Researcher: The target is a DRBM domain-containing protein from Clavulina sp. PMI_390, possibly just one domain of it: MPFISRNLIFFHNTIAIPRSLSYDWDIVRGWDPEGQERWCVTLIIEGTHVAKGYGKDIAWAKDKACWEYCTAKGLHPPSY

The starting binder is a nanobody, numbered sequentially along its chain: QVQLQESGGGLVQAGSSLRLACAATGSIFSKLVVGWYRQAPGKQRGMVAIITGEGYTFYADSVKGRFTISRDNAKNTVYLQMNSLKPEDTATYYCHAFNISDSRRYTPKDNYWGQGTQVTVSS

The two are predicted to dock like this:
Amino acid sequence: MPFISRNLIFFHNTIAIPRSLSYDWDIVRGWDPEGQERWCVTLIIEGTHVAKGYGKDIAWAKDKACWEYCTAKGLHPPSY
Amino acid sequence: QVQLQESGGGLVQAGSSLRLACAATGSIFSKLVVGWYRQAPGKQRGMVAIITGEGYTFYADSVKGRFTISRDNAKNTVYLQMNSLKPEDTATYYCHAFNISDSRRYTPKDNYWGQGTQVTVSS
Repeated sequence: MPFISRNLIFFHNTIAIPRSLSYDWDIVRGWDPEGQERWCVTLIIEGTHVAKGYGKDIAWAKDKACWEYCTAKGLHPPSY
Repeated sequence: QVQLQESGGGLVQAGSSLRLACAATGSIFSKLVVGWYRQAPGKQRGMVAIITGEGYTFYADSVKGRFTISRDNAKNTVYLQMNSLKPEDTATYYCHAFNISDSRRYTPKDNYWGQGTQVTVSS
């Protein structure tokens, strides 16, 4: 199945746009919690580092960071 | 550069149907996440439905089962079929498009808005 950035789309359209939130990314090459070399993406909302995601590519890592943020806030993003 | 034009709004009775259309101009339509938002007086603008270039759809809980979003990439158009309309669906409906690029920063220029079309549902 092709990768779809479901959690980024959910975050952008249901959270960021309705609340007029500014957000950004910190993108580095690094190591995930399992010790695998991955892209490490931090979601930054209004200047605050709020969630991290890891992945083999940046799009996946961004999507994971959005999932982490939404889940921590008790929001119910679509799952695959 | 993307421009969006809505059509299909109007005044209808509860239980009726309407079909909104959002026609887009620009060469990147197939890359856009396109959707509908609505805003009633005194309320925040809320997401109604969105559709990705790949055809995946997301709906607000309040419209699931009643509204269907679809896209026709050949016509650069997204439709919102609204069935079983209720008075609480009364709002200005806005078409919105978002280019899901590798931009490092969300900005207003990454988002495109239509002018809005009024939907009024009387009881």

Modeller: All the structures and binding outcomes here are computed predictions, not measurements.

Researcher: The binder's Ser103, in CDR3, makes backbone hydrogen bonds to the target's Trp25 and Lys62. What does Ser103Thr do?

Modeller: Computed binding stays about the same, so the starting design remains the baseline, the best so far. Threonine keeps the hydroxyl and adds a methyl, but the pose is too uncertain to assign its contacts.

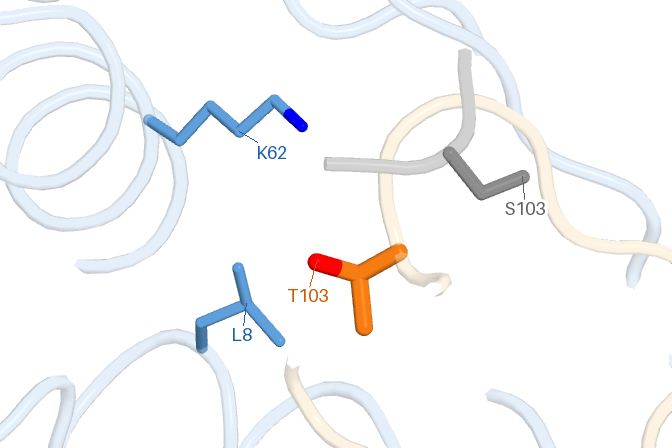
Ser103Thr is overlaid on the baseline pose, with the old side chain gray, the new one orange, and the target's Leu8 and Lys62 blue. Throughout, dashed lines are the polar contacts of just the one model drawn; the description keeps to bonds found in a majority of the models.

Researcher: And Ser103Asn, putting an amide at that same position?

Modeller: Again predicted binding hardly moves, and serine stays. Asn103 only grazes the target's Lys62, which suggests that the original hydrogen bonds contribute little.

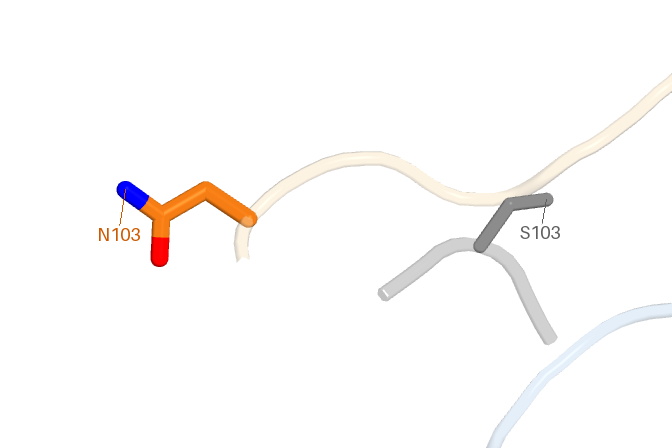
Ser103Asn is shown with the old binder overlaid on the new pose.

Researcher: The binder's Ile50, in CDR2, rests against the target's Asn13, while Lys109 in CDR3 has no lasting contact. What about Ile50Phe+Lys109Ser?

Modeller: This mutant is a better predicted binder and becomes the baseline. Phe50 reaches both Ile9 and Asn13 on the target's helix, and Ser109 still has no steady partner. The ring may cover more helix surface, but removing the lysine's charge could also matter, so neither change gets the credit alone.

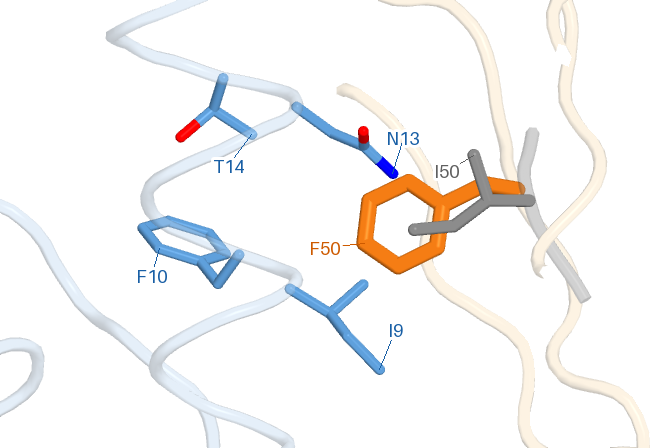
Ile50Phe is shown beside the target's Ile9, Phe10, Asn13 and Thr14.

Researcher: How does Thr52Ser+Ile100Leu+Asn111Asp fare? On the target, Ile9 is brushed by the binder's Thr52, Leu8 and Ile9 meet its Ile100, and His12 hydrogen-bonds with its Asn111, which also touches target Ile17.

Modeller: Computed binding goes up, and all three changes carry forward. Ser52 and Asp111 keep the old contacts, while Leu100 lies against the target's Ser5 and Ile9. The binder's Arg104 gains a backbone hydrogen bond with target Trp25, and its Pro108 meets target Ser20, though its Glu54 leaves target Ile4. A carboxylate may suit histidine better than an amide does, but that change is not isolated.

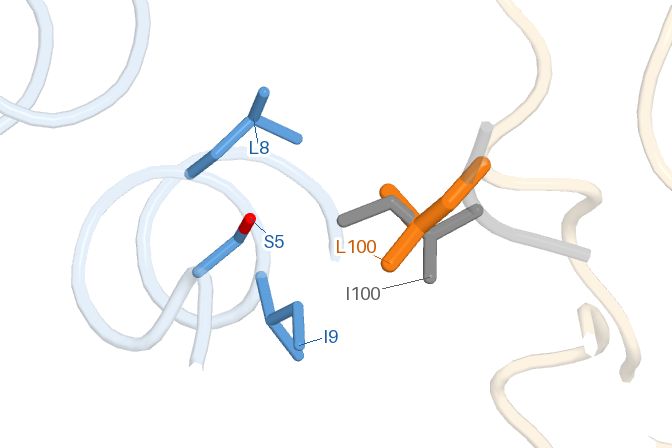
Ile100Leu is shown with the target's Ser5, Leu8 and Ile9.

Researcher: Consider Phe50Tyr+Phe58Leu+Tyr106Phe. The binder's Phe50 covers target Ile9 and Asn13, and its Phe58 touches target Phe10 and Pro78. Its Tyr106 lies against target His12 and Tyr23, pairing backbones with the latter.

Modeller: That is a poorer predicted binder, so it is dropped. Tyr50 loses target Ile9, Leu58 contacts target Ile9 and Phe10, and Phe106 keeps its partners while adding target Ile17, which the binder's His96 loses. Adding a hydroxyl at 50 or removing one at 106 might unsettle the packing.

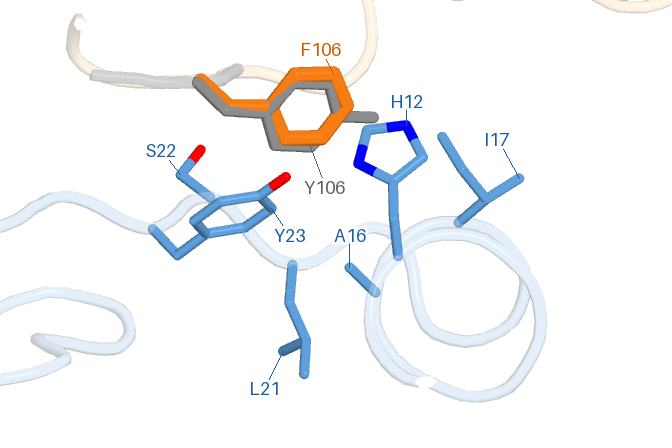
Tyr106Phe is shown among target residues including His12, Ile17 and Tyr23.

Researcher: What about Phe58Leu alone, replacing the CDR2 ring that meets the target's Phe10 and Pro78?

Modeller: Computed binding is essentially unchanged, and the baseline stands. Leu58 keeps target Phe10 but not Pro78. Elsewhere, the binder's Arg104 picks up target Ile27 and its His96 loses target Ile17. A smaller hydrophobic side chain seems sufficient, so the previous decline probably involves the other changes.

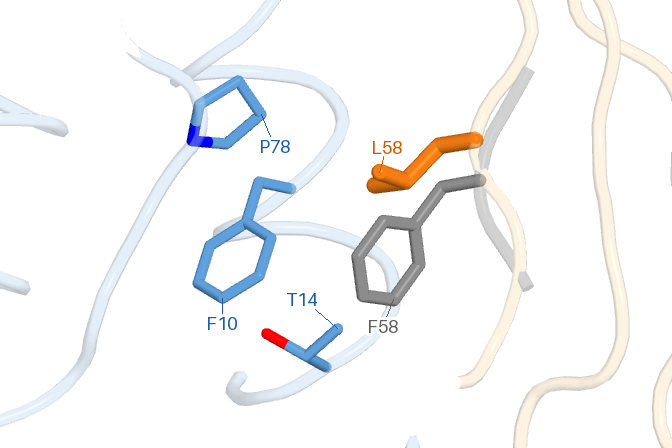
Phe58Leu is shown near the target's Phe10, Thr14 and Pro78.

Researcher: The binder's Tyr56 leans on target Arg6, its Arg104 pairs backbones with target Trp25, and its Thr107 skims target Ser22. What happens with Tyr56Phe+Arg104Ser+Thr107Ile?

Modeller: Computed binding goes down sharply, and the mutant is set aside. No reliable pose emerges, so contacts cannot explain the loss. Two hydroxyls and a positive charge disappear together, leaving the cause open.

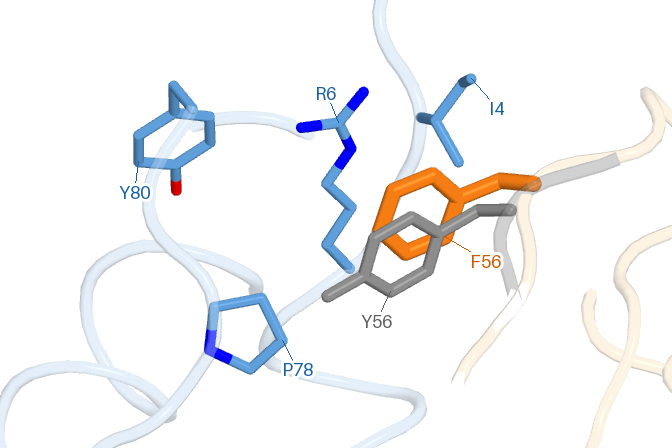
Tyr56Phe is shown with the target's Ile4, Arg6, Pro78 and Tyr80.

Researcher: And Arg104Tyr by itself, at that backbone link to the target's Trp25?

Modeller: It is a far poorer predicted binder and is not kept. Its placement is uncertain, but a bulky ring might keep CDR3 from settling against the target's strand.

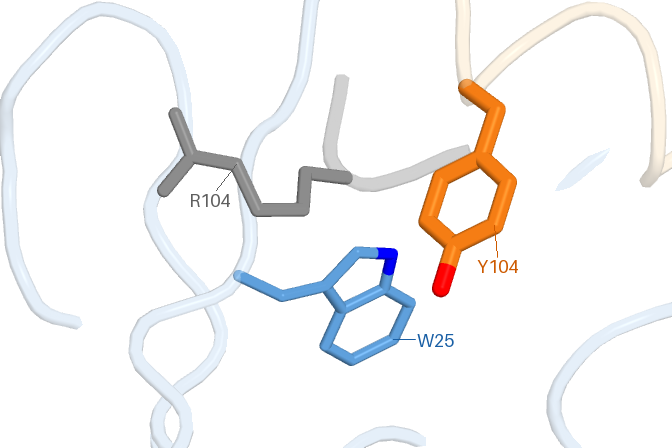
Arg104Tyr is overlaid on the baseline pose beside the target's Trp25.

Researcher: Further along CDR3, Arg105 rests on target Asp24, and Tyr106 on target His12 and Tyr23. What does Arg105Trp+Tyr106Gln give?

Modeller: A large drop in computed binding, so both old residues stay. The new contacts cannot be trusted. Plausibly it is costly to remove a positive charge beside an aspartate, a ring between two aromatic neighbours, or both.

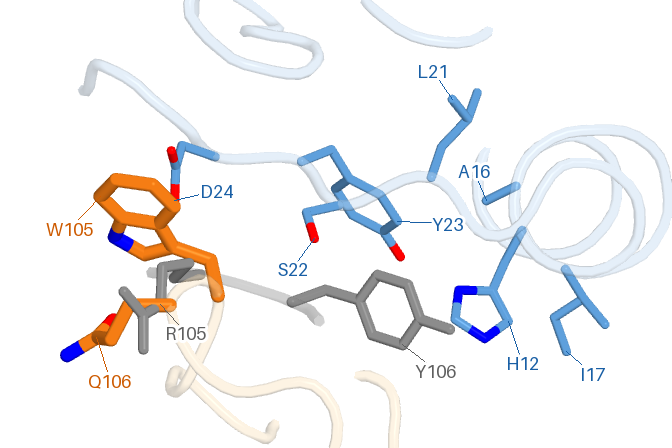
Arg105Trp+Tyr106Gln is overlaid on the baseline pose near the target's His12, Tyr23 and Asp24.

Researcher: Phe50Ile+Ser52Thr+Asp111Asn restores three starting residues. At present, Phe50 touches target Ile9 and Asn13, Ser52 grazes that Ile9, and Asp111 engages target His12 and Ile17. How does it compare?

Modeller: It is a much poorer predicted binder, and the baseline holds. Ile50 and Thr52 keep those contacts, while Asn111 still bonds to target His12 but leaves Ile17. Packing along the target's helix shifts, and the binder's Arg104 loses its bond to target Trp25. The missing charge at 111 is one possible cause, though the three effects cannot be separated.

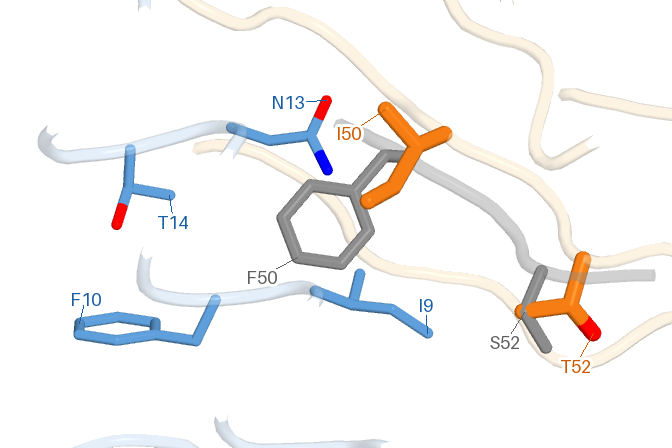
Phe50Ile+Ser52Thr is shown with the target's Ile9, Phe10, Asn13 and Thr14.

Researcher: The binder's Asp102, in CDR3, has no stable partner on the target. What about Asp102Gln?

Modeller: Predicted binding is level with the baseline, which stays. Gln102 finds no partner either. The bond between binder Arg104 and target Trp25 disappears, suggesting that it is dispensable.

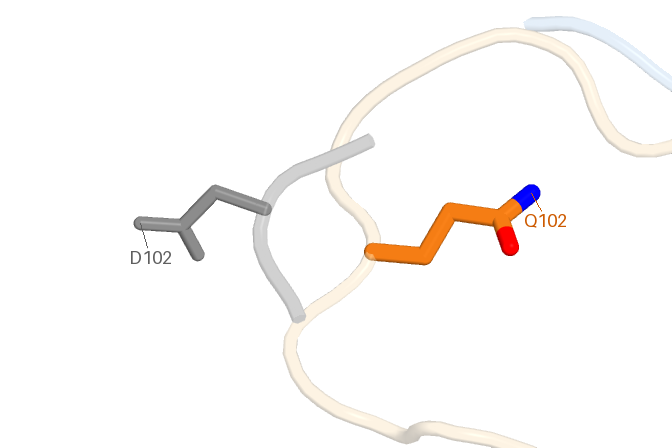
Asp102Gln is shown with the old binder overlaid on the new pose.

Researcher: What does Phe50Asn do, replacing the ring over the target's Ile9 and Asn13?

Modeller: Computed binding remains about the same, and the change is not adopted. Asn50 only brushes target Asn13, and the binder's Phe58 loses target Pro78. Since a small polar residue does about as well, the ring at 50 seems less important than its contacts suggest.

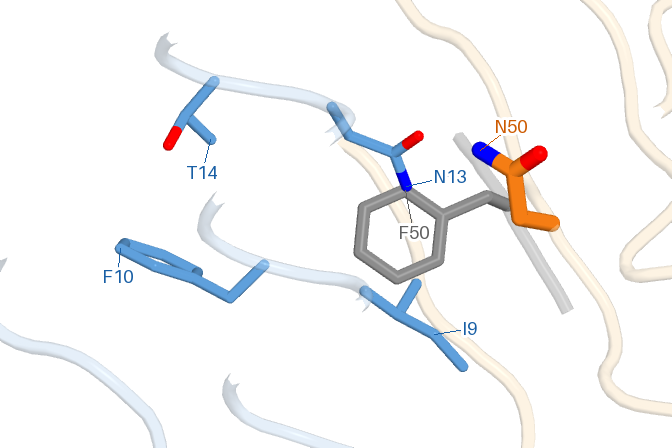
Phe50Asn is shown beside the target's Ile9, Phe10, Asn13 and Thr14.

Researcher: Take Phe50Leu+Phe58Tyr+Asp111Val. The two rings cover the target's Ile9, Asn13, Phe10 and Pro78, while the aspartate bonds to its His12 and touches its Ile17.

Modeller: Computed binding goes down, so none is kept. Leu50 retains only target Asn13, Tyr58 keeps both partners, and Val111 has no persistent contact. The binder's His96 now bonds to target His12 and its Phe98 reaches target Leu8, but the backbone link to target Trp25 goes. Valine's side chain cannot hydrogen-bond, making 111 a plausible source of the loss.

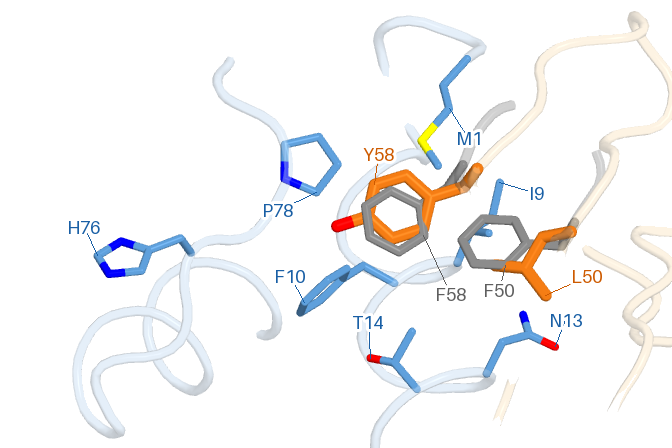
Phe50Leu+Phe58Tyr is shown with target residues including Ile9, Phe10, Asn13 and Pro78.

Researcher: How about Arg105Tyr alone, where the arginine lies against the target's Asp24?

Modeller: This mutant is a far poorer predicted binder, so arginine stays. There is no dependable pose to inspect. Both mutants with an aromatic residue here fare badly, consistent with the acidic target residue favoring a flexible, positive neighbour.

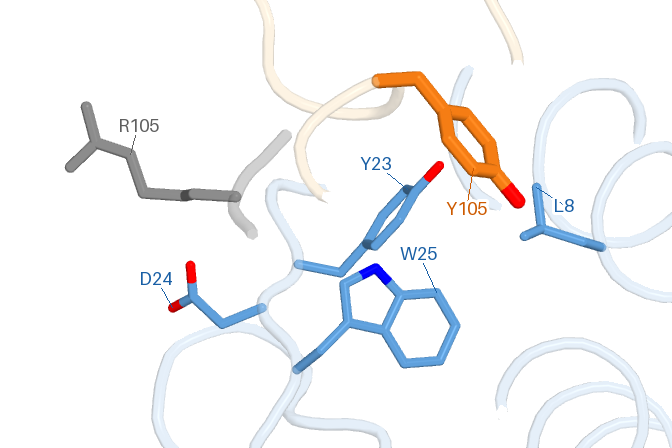
Arg105Tyr is overlaid on the baseline pose with the target's Leu8, Tyr23, Asp24 and Trp25.

Researcher: The binder's Phe58 meets target Phe10 and Pro78, its Phe98 meets target His12, and its Leu100 meets target Ser5 and Ile9. What comes of Phe58Ile+Phe98Tyr+Leu100Ile?

Modeller: Little difference in computed binding, and the baseline is retained. Ile58 keeps target Phe10, Tyr98 adds packing and a hydrogen bond with target Asn13, and Ile100 touches target Leu8 and Ile9. The helix appears to accept several hydrophobic shapes, and the extra bond brings no net gain in this combination.

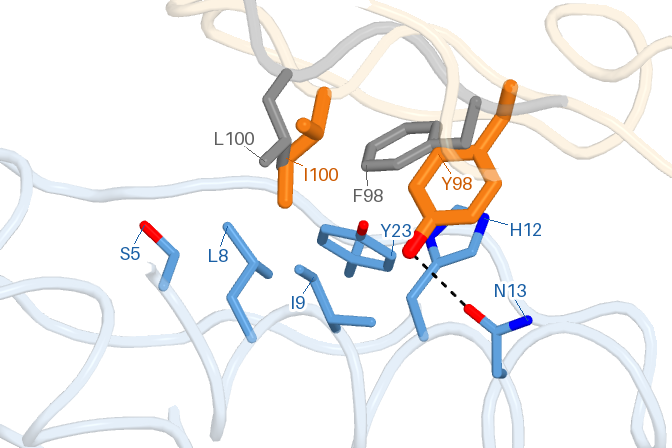
Phe98Tyr+Leu100Ile is shown with target residues including Leu8, Ile9, His12 and Asn13.

Researcher: And Ser103Met+Arg104Tyr+Tyr106Asn? The serine now just grazes target Trp25 and Lys62, the arginine pairs backbones with Trp25, and the tyrosine engages target His12 and Tyr23.

Modeller: Computed binding falls steeply, and the mutant is discarded, with no trustworthy pose. Arg104Tyr is very damaging alone and could account for this, so we learn little about the other two changes.

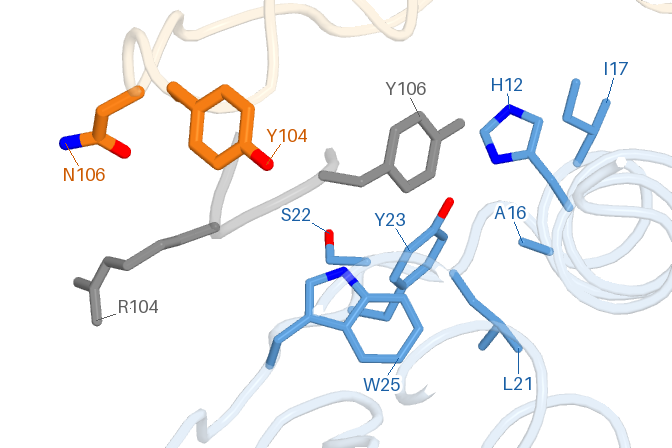
Arg104Tyr+Tyr106Asn is overlaid on the baseline pose near the target's His12, Tyr23 and Trp25.

Researcher: Back in CDR2, Ser52 lightly touches the target's Ile9. What does Ser52Pro do?

Modeller: It gives a poorer predicted binder, so serine remains. Pro52 sits against target Phe3 and Ile9, while the binder's Arg104 loses its bond to target Trp25. Proline restricts the backbone, which may cost more than the added packing returns.

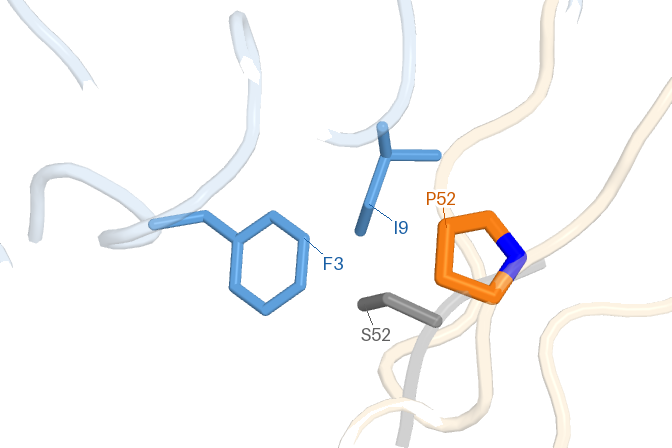
Ser52Pro is shown with the target's Phe3 and Ile9.

Researcher: What about Arg104Gly, removing the side chain where the backbone bonds to the target's Trp25?

Modeller: Computed binding goes up, making this the new baseline. Gly104 lacks that bond and only skims target Tyr23, Asp24, Trp25 and Lys62, while the binder's Glu54 regains target Ile4. Those contacts hardly explain the gain. Glycine may permit a loop shape that is harder to reach with arginine, serine or tyrosine.

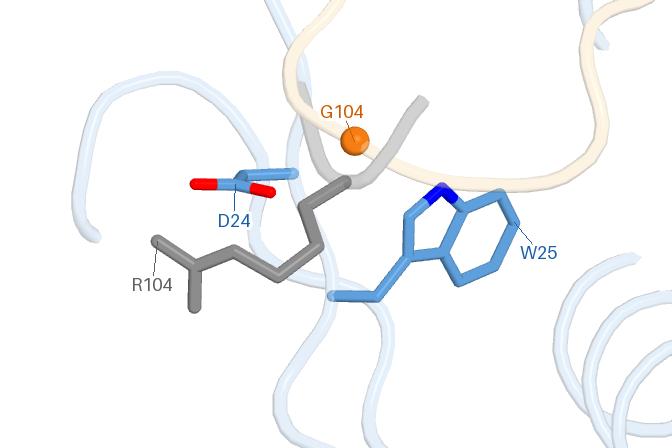
Arg104Gly is shown beside the target's Asp24 and Trp25.

Researcher: In this baseline, Phe50 touches target Ile9 and Asn13, Phe58 touches target Phe10, and Asp102 makes a backbone hydrogen bond to target Lys62. How does Phe50Ile+Phe58Leu+Asp102Arg fare?

Modeller: It is a better predicted binder, and all three changes are kept. Ile50 holds target Asn13, Leu58 holds target Phe10, and Arg102 only grazes target Lys62. The binder's Glu54 moves from target Ile4 to Phe3, and its Leu100 regains target Ser5. Phe58Leu alone is neutral on an earlier baseline, so the charge reversal or a combined repacking may be responsible, but the contacts do not settle it.

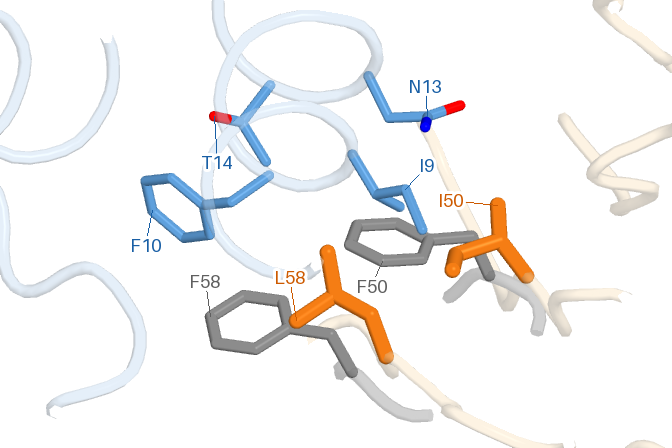
Phe50Ile+Phe58Leu is shown with the target's Ile9, Phe10, Asn13 and Thr14.

Researcher: Which design is best overall?

Modeller: That last mutant, a far better predicted binder than the start, with a confidently modelled interface. It carries Thr52Ser+Phe58Leu+Ile100Leu+Asp102Arg+Arg104Gly+Lys109Ser+Asn111Asp, and position 50 is back to isoleucine.

Its sequence is: QVQLQESGGGLVQAGSSLRLACAATGSIFSKLVVGWYRQAPGKQRGMVAIISGEGYTLYADSVKGRFTISRDNAKNTVYLQMNSLKPEDTATYYCHAFNLSRSGRYTPSDDYWGQGTQVTVSS

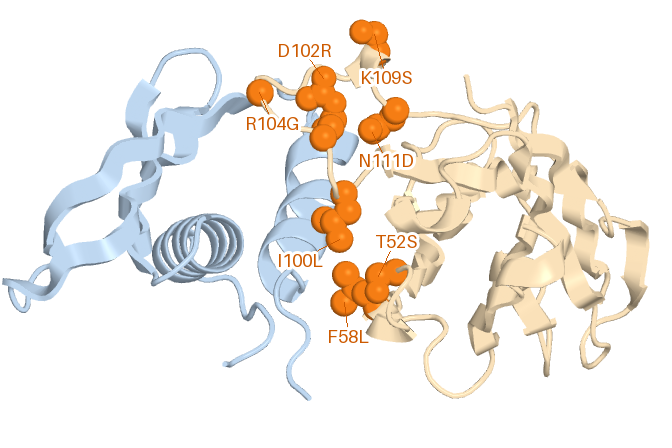
The final complex has the target pale blue and the binder pale orange, with side chains that differ from the start as orange spheres.

Researcher: So what does this target want from a binder?

Modeller: The predictions favor hydrophobic cover along its helix, from Leu8 to Ile17. The binder supplies this through Val33, Ile50, Tyr56, Leu58, Phe98 and Leu100, with Tyr37, His96 and Trp113 around target Ile17 and Tyr37 also hydrogen-bonding to target Asn13. Binder positions 50 and 58 need no ring. At 111, aspartate appears favored as a partner for target His12, though that evidence comes only from combined changes.

Along the target's strand, the predictions favor the binder's Arg105 beside target Asp24, its Tyr106 packing and pairing backbones with target Tyr23, and glycine at 104. They disfavor tyrosine at 104 or 105 and proline at 52, and every combination that replaces Tyr106 lowers computed binding.